Student: The target is a HIT domain-containing protein from Verrucomicrobiae: METFKLNERLEKGGIDFGCHGICRMLLKNNSHFLWFILVPEIDPSITEIHQLSEAQYDSINHSTRFVAGFLSDRFSPEKINVGNIGNVIRQMHIHVIGRISSDPAWPSVVWACSEKQPYSEVRIAEIKSLYSAYSGENNL

The starting binder is a nanobody, numbered sequentially along its chain: QVQLVETGGGLVQPGGSLRLSCTASGFDISKFVATWYRQAPGKQRELVAVITAKDNVKNYTDSVRGRFTISRDNTKNMVYLQMNSLKPEDTAVYYCNVFYNDSWGQGTQVTVSS

In silico complex, binder last:
């Protein structure tokens, strides 16, 4: 526990949604996209999916599926995108994004998009309200 | 052209009721999360109630829970806010919006006063 530390760039660029399973959940603070990031709270030397134990791998995939379900059921995106990149920030983190054809990166990937706009507090409250209701009904 | 028009506000006594309507044009409101907000004079706009697109899951800010009900009628492209047991602190301009829309309507004034 004391060896895990959330990367400062992920923390600064994200809005904390608490934990699901072993993952810290962040909403990427870019209102152009409905973009969640899952950060496994694990040994910081584990940066690649093949280094995970079977239990860690299963927990992380369960949380990824859960977030994808949340986005699909509550926001009706056209597609869900999932990615694990790490070329700049090496701490393991999984992107789960609800996509619509009008977003500024469509049909390309979001993690290279330069369009940025912070979420308003009202929009954050809206997403948090929906997540609280969803997670209360659909426990881990 | 995406447009949302709020109606149904008015002057009402404490303990009274009002039903607000949100009429959508230029898009199908049934495909979006819809939200009612309010803004009292000199205050920031705050969330009141939200209803999801697929399964009509509803949530409310604490101060209105049990008194207000959000609903939708997709055949009329409308969202409603039923407001019961109104209190003076509910006085505000009420707005509706959908998650992906950044434009605001004019809102509808609700005034709760004896």

Tutor: Every structure here, and every gain, loss or tie, is computed rather than measured.

Student: Does V50->E make the binder–target association less stable?

Tutor: Yes, it is predicted to be less stable. V50, in CDR2, rests against target L130, and with glutamate there is no reliable model of the complex. A charge probably suits that hydrophobic contact poorly.

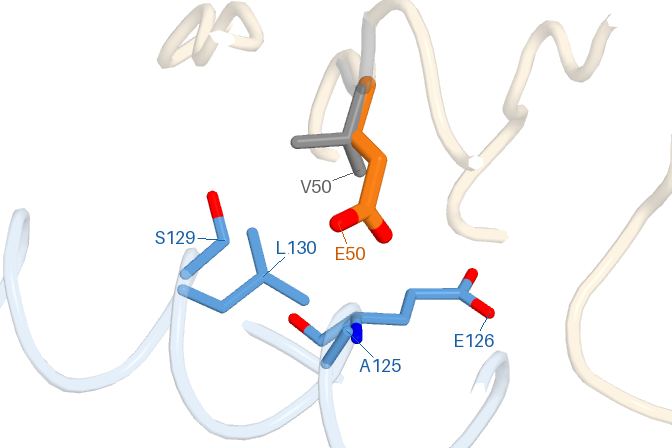
V50->E overlaid on the earlier pose near target E126, S129 and L130, with the old side chain gray, the new one orange and target residues blue. Each close-up shows one of several predicted models, with close polar atoms joined by dashes; the text goes by what most predictions agree on, which may be fewer bonds.

Student: Would Y100->K make the binder better?

Tutor: Probably not; the prediction looks worse. The CDR3 tyrosine lies against target I100, while the lysine design cannot be placed with confidence. A broad ring may cover that nonpolar side chain better than a flexible, charged one.

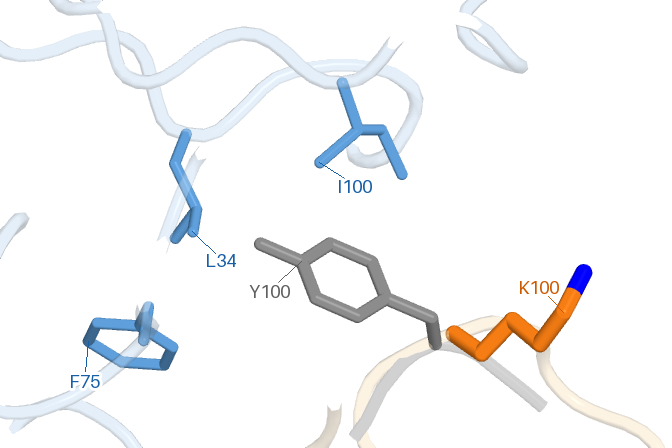
Y100->K beside target L34, F75 and I100.

Student: In terms of binding, is K54->D an improvement or a regression over the incumbent?

Tutor: A predicted regression. K54, in CDR2, only grazes target S72, D73 and S76, yet aspartate leaves the docking uncertain. Repulsion from D73 is possible, but such light contacts settle little.

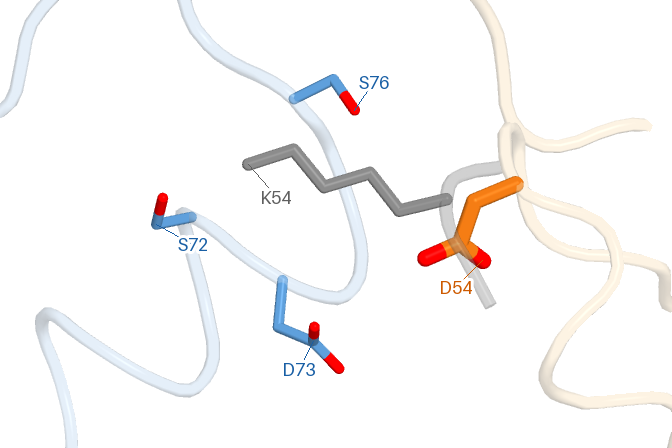
K54->D near target S72, D73 and S76.

Student: Give a verdict on F99->D: tighter, looser, or the same?

Tutor: Looser, as modelled. F99, in CDR3, nestles among target L34, F75, R123 and I127, and its backbone hydrogen-bonds to R123. Aspartate yields no trustworthy complex, presumably because it puts a charge in a largely greasy pocket.

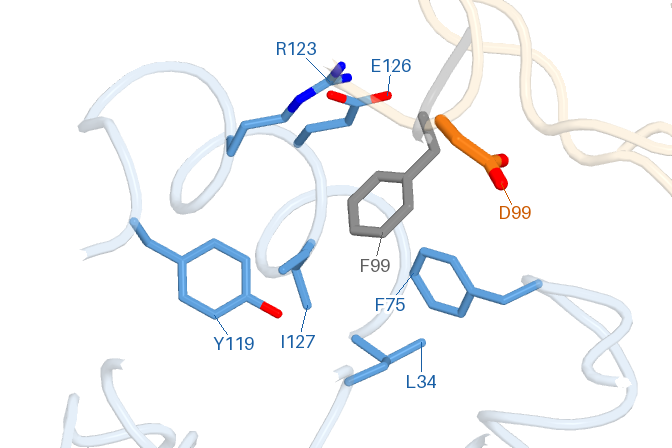
F99->D overlaid on the earlier pose among target L34, F75, R123 and I127.

Student: Does F99->Y improve binding, or is it a liability?

Tutor: It's a predicted liability. Tyrosine keeps the ring that fills this pocket, yet the binder's placement becomes uncertain. The added hydroxyl may lack room or a hydrogen-bond partner.

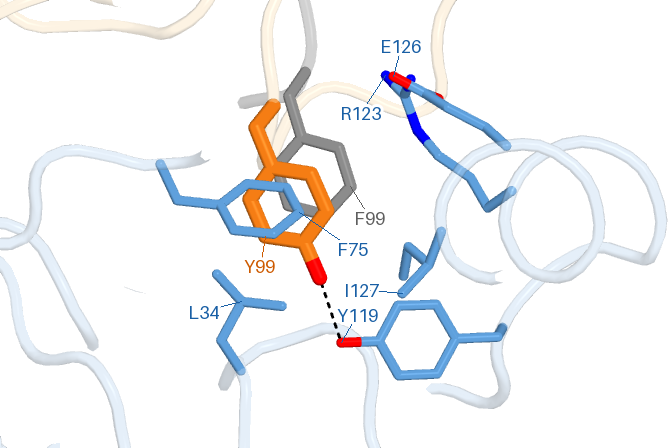
F99->Y among target L34, F75, Y119 and I127.

Student: What would you expect from K31->T with K54->H?

Tutor: Expect weaker binding, likely. K31, in CDR1, only brushes target S76, and K54 is similarly peripheral. This design has no dependable pose, which those faint contacts don't explain. The starting design remains the incumbent.

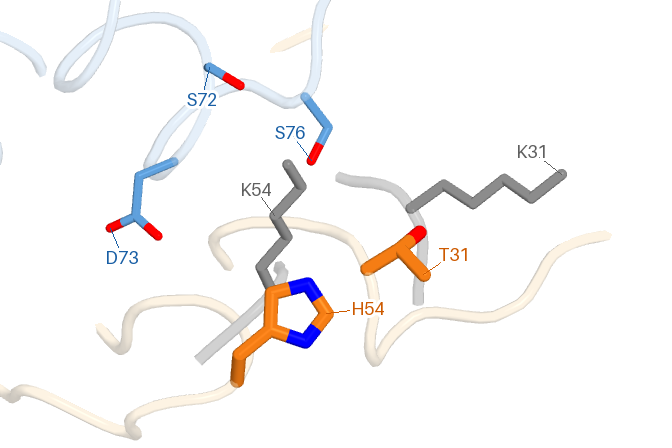
K31->T and K54->H near target S72, D73 and S76.

Student: Do V57->F and D102->N together make the association less stable?

Tutor: No, it is predicted to become far more stable, and both mutations carry forward. In CDR2, V57 meets only target R74, whereas phenylalanine also reaches L130 and A133, plausibly covering more nonpolar helix surface. Position 102, in CDR3, trades a glancing contact with target R123 for one with Q117, and binder V33 loses target L130. The ring looks the likelier cause, but this design cannot separate the two.

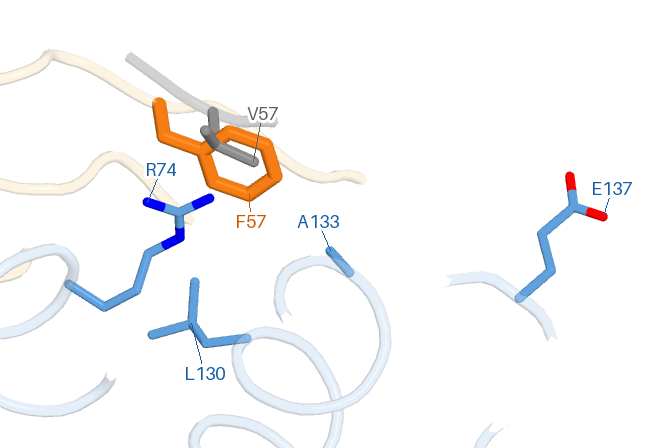
V57->F beside target R74, L130 and A133.

Student: Would V33->L make the binder better?

Tutor: Probably, yes; the prediction improves, and L33 joins the incumbent. Valine at this CDR1 position now contacts only target F75. Leucine keeps that and regains L130, so its extra length seems to bridge the two hydrophobic residues.

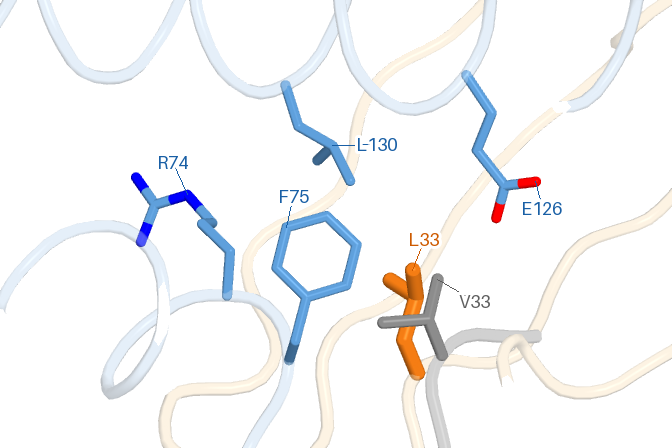
V33->L beside target F75 and L130.

Student: Is K31->L with F57->L an improvement or a regression?

Tutor: A large predicted regression. L31 gives up the faint contact with target S76, while L57 keeps target R74 but loses L130 and A133. I suspect the lost reach at 57, though either mutation could contribute.

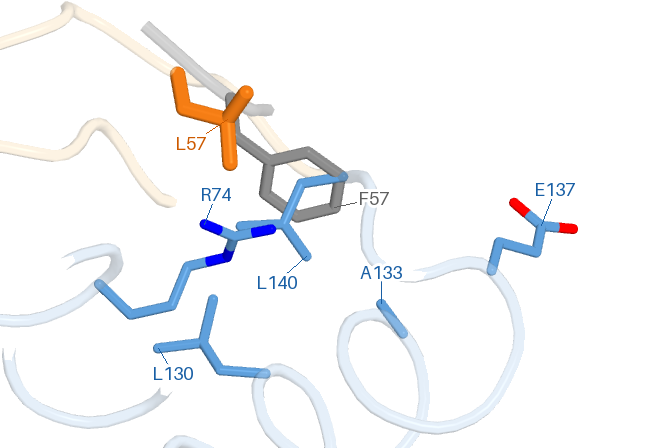
F57->L near target R74, L130 and A133.

Student: Your verdict on L33->E with N59->H: tighter, looser, or the same?

Tutor: Much looser, by prediction, with no convincing arrangement of the complex. In the incumbent, L33 sits against target F75 and L130, and N59, in CDR2, hydrogen-bonds to target S129. Burying glutamate is probably costly, but the histidine's share is unknown.

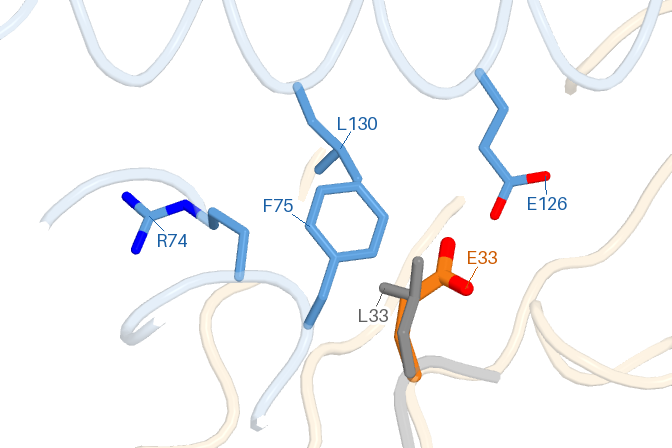
L33->E near target F75, E126 and L130.

Student: Does D55->E improve binding, or is it a liability?

Tutor: It improves predicted binding, making this design the incumbent. D55, in CDR2, forms a salt bridge with target R74, whereas the longer glutamate has no lasting target contact. Elsewhere, binder N56 gains a hydrogen bond to target D73, framework L47 gains contact with target V122 and A125, and binder N59 loses its bond to S129. The benefit may come from a small resettling of the interface, since E55's own contacts don't explain it.

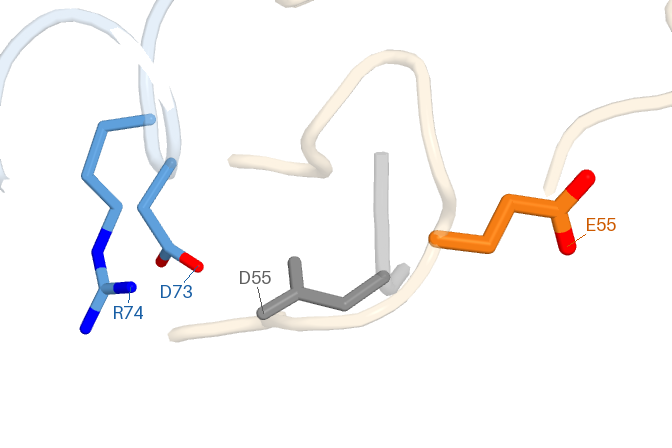
D55->E near target D73 and R74.

Student: What would you expect if K31->N and Y100->I were applied?

Tutor: Expect weaker binding, likely. Position 31 skims target F75 and S76 either way, and the new isoleucine meets target I100 as tyrosine does. Binder F99 gains a backbone hydrogen bond to target R123, but binder L47 loses target V122 and A125. That loss may matter, though neither mutation can be singled out.

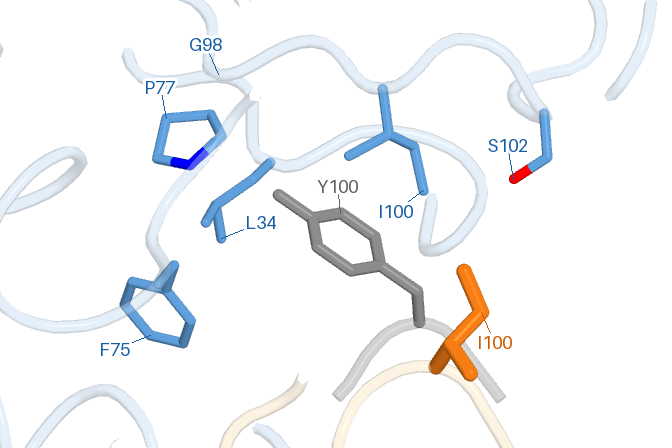
Binder Y100->I among target L34, F75, P77 and I100.

Student: Does F99->I make the association less stable?

Tutor: No, computed stability is about the same, so the incumbent keeps F99. Isoleucine holds target L34, F75 and R123, loses I127 and adds a backbone hydrogen bond to R123. Binder Y37, Y100 and N102 pick up target E126, L34 and S31 respectively, while binder L47 loses A125. Set beside aspartate and tyrosine, this suggests the pocket wants a wholly nonpolar side chain, not necessarily a ring.

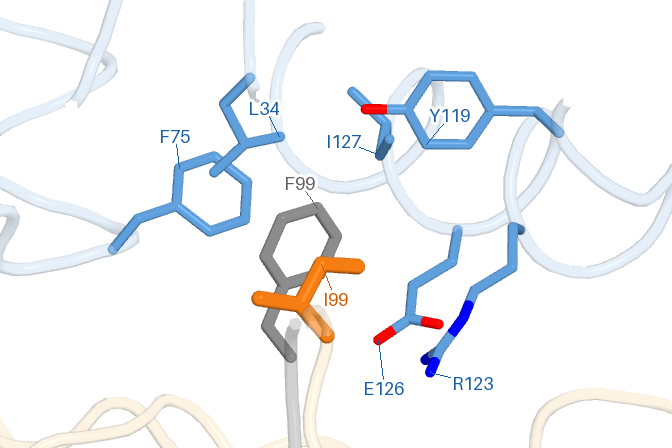
F99->I among target L34, F75, R123 and I127.

Student: Would T52->A with K54->V make the binder better?

Tutor: Probably not; the prediction looks far worse, and no reliable pose emerges. T52, in CDR2, leans on target R74, which alanine may be too short to reach, and valine removes the charge near target D73. Every design replacing K54 fares worse, but here the two effects are entangled.

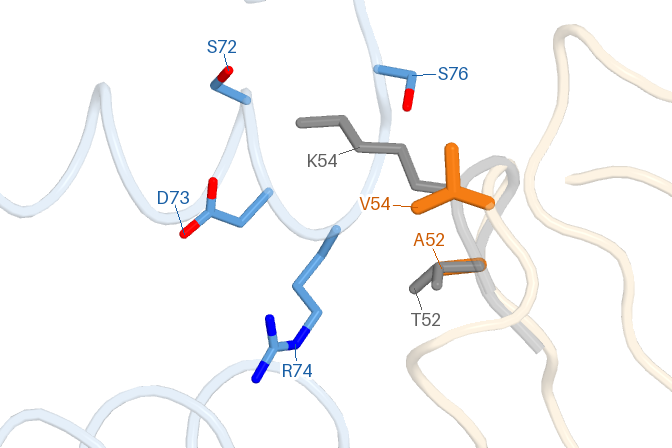
T52->A and K54->V near target S72, D73, R74 and S76.

Student: Is F57->V an improvement or a regression over the incumbent?

Tutor: A large regression in predicted binding. Valine retains target R74 but loses L130 and A133. Binder L47 also slips from target V122 and A125, and binder N59 recovering its bond to S129 doesn't compensate. Because N102 stays, this reversal isolates the phenylalanine's importance.

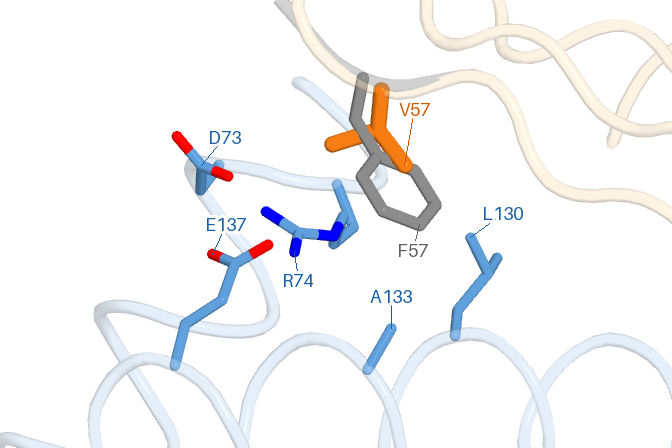
F57->V beside target R74, L130 and A133.

Student: And L33->E alone: tighter, looser, or the same?

Tutor: Much looser, as modelled. Leucine's contacts with target F75 and L130 give way to an uncertain complex. Glutamate does this without any mutation at 59, supporting the idea that this hydrophobic patch rejects an acid.

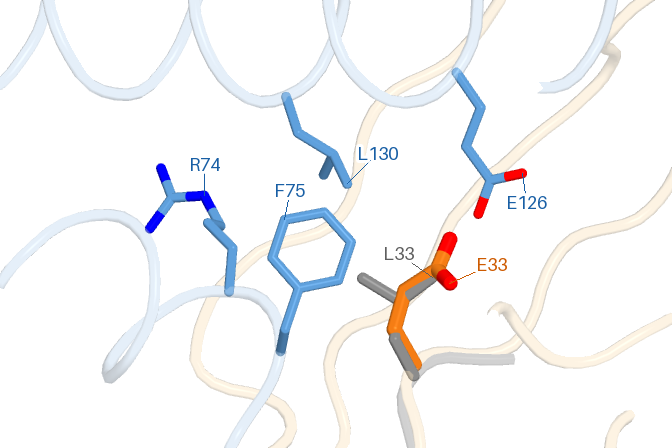
L33->E beside target R74, F75, E126 and L130.

Student: Which design is best overall?

Tutor: The one carrying V33->L, D55->E, V57->F and D102->N. It is predicted to bind far better than the start, with a confidently modelled interface: QVQLVETGGGLVQPGGSLRLSCTASGFDISKFLATWYRQAPGKQRELVAVITAKENFKNYTDSVRGRFTISRDNTKNMVYLQMNSLKPEDTAVYYCNVFYNNSWGQGTQVTVSS

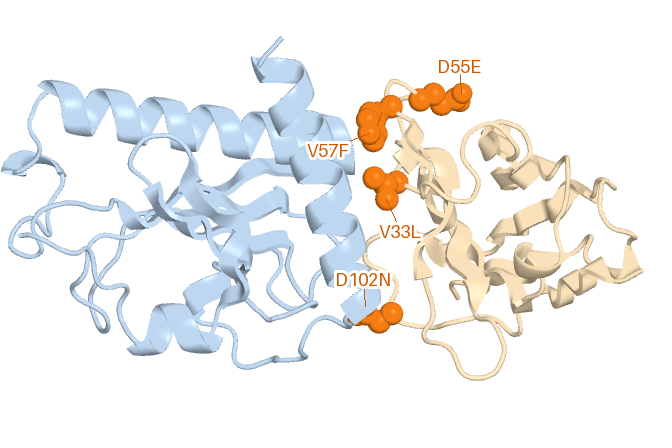
The whole final complex, with the target pale blue, the binder pale orange and side chains that differ from the start as orange spheres.

Student: What does this target want from a binder?

Tutor: The predictions favor nonpolar cover for target F75, L130 and A133, supplied by the binder's phenylalanine at 57, leucine at 33 and valine at 50. They favor phenylalanine or isoleucine at 99, against target L34, F75 and R123, and keeping tyrosine at 100.

Hydrogen bonds surround that core in the model: binder T35 and Y37 to target E126, binder Y37 and the CDR3 backbone to target R123, binder Q44 to target E121, and binder N56 to target D73. No design tests these directly. At the edge, the predictions prefer glutamate to aspartate at 55, despite the lost salt bridge, and favor retaining K54 and, less certainly, T52.

They argue against acids at 33, 50 or 99, lysine at 100, tyrosine at 99, and shrinking the side chain at 57.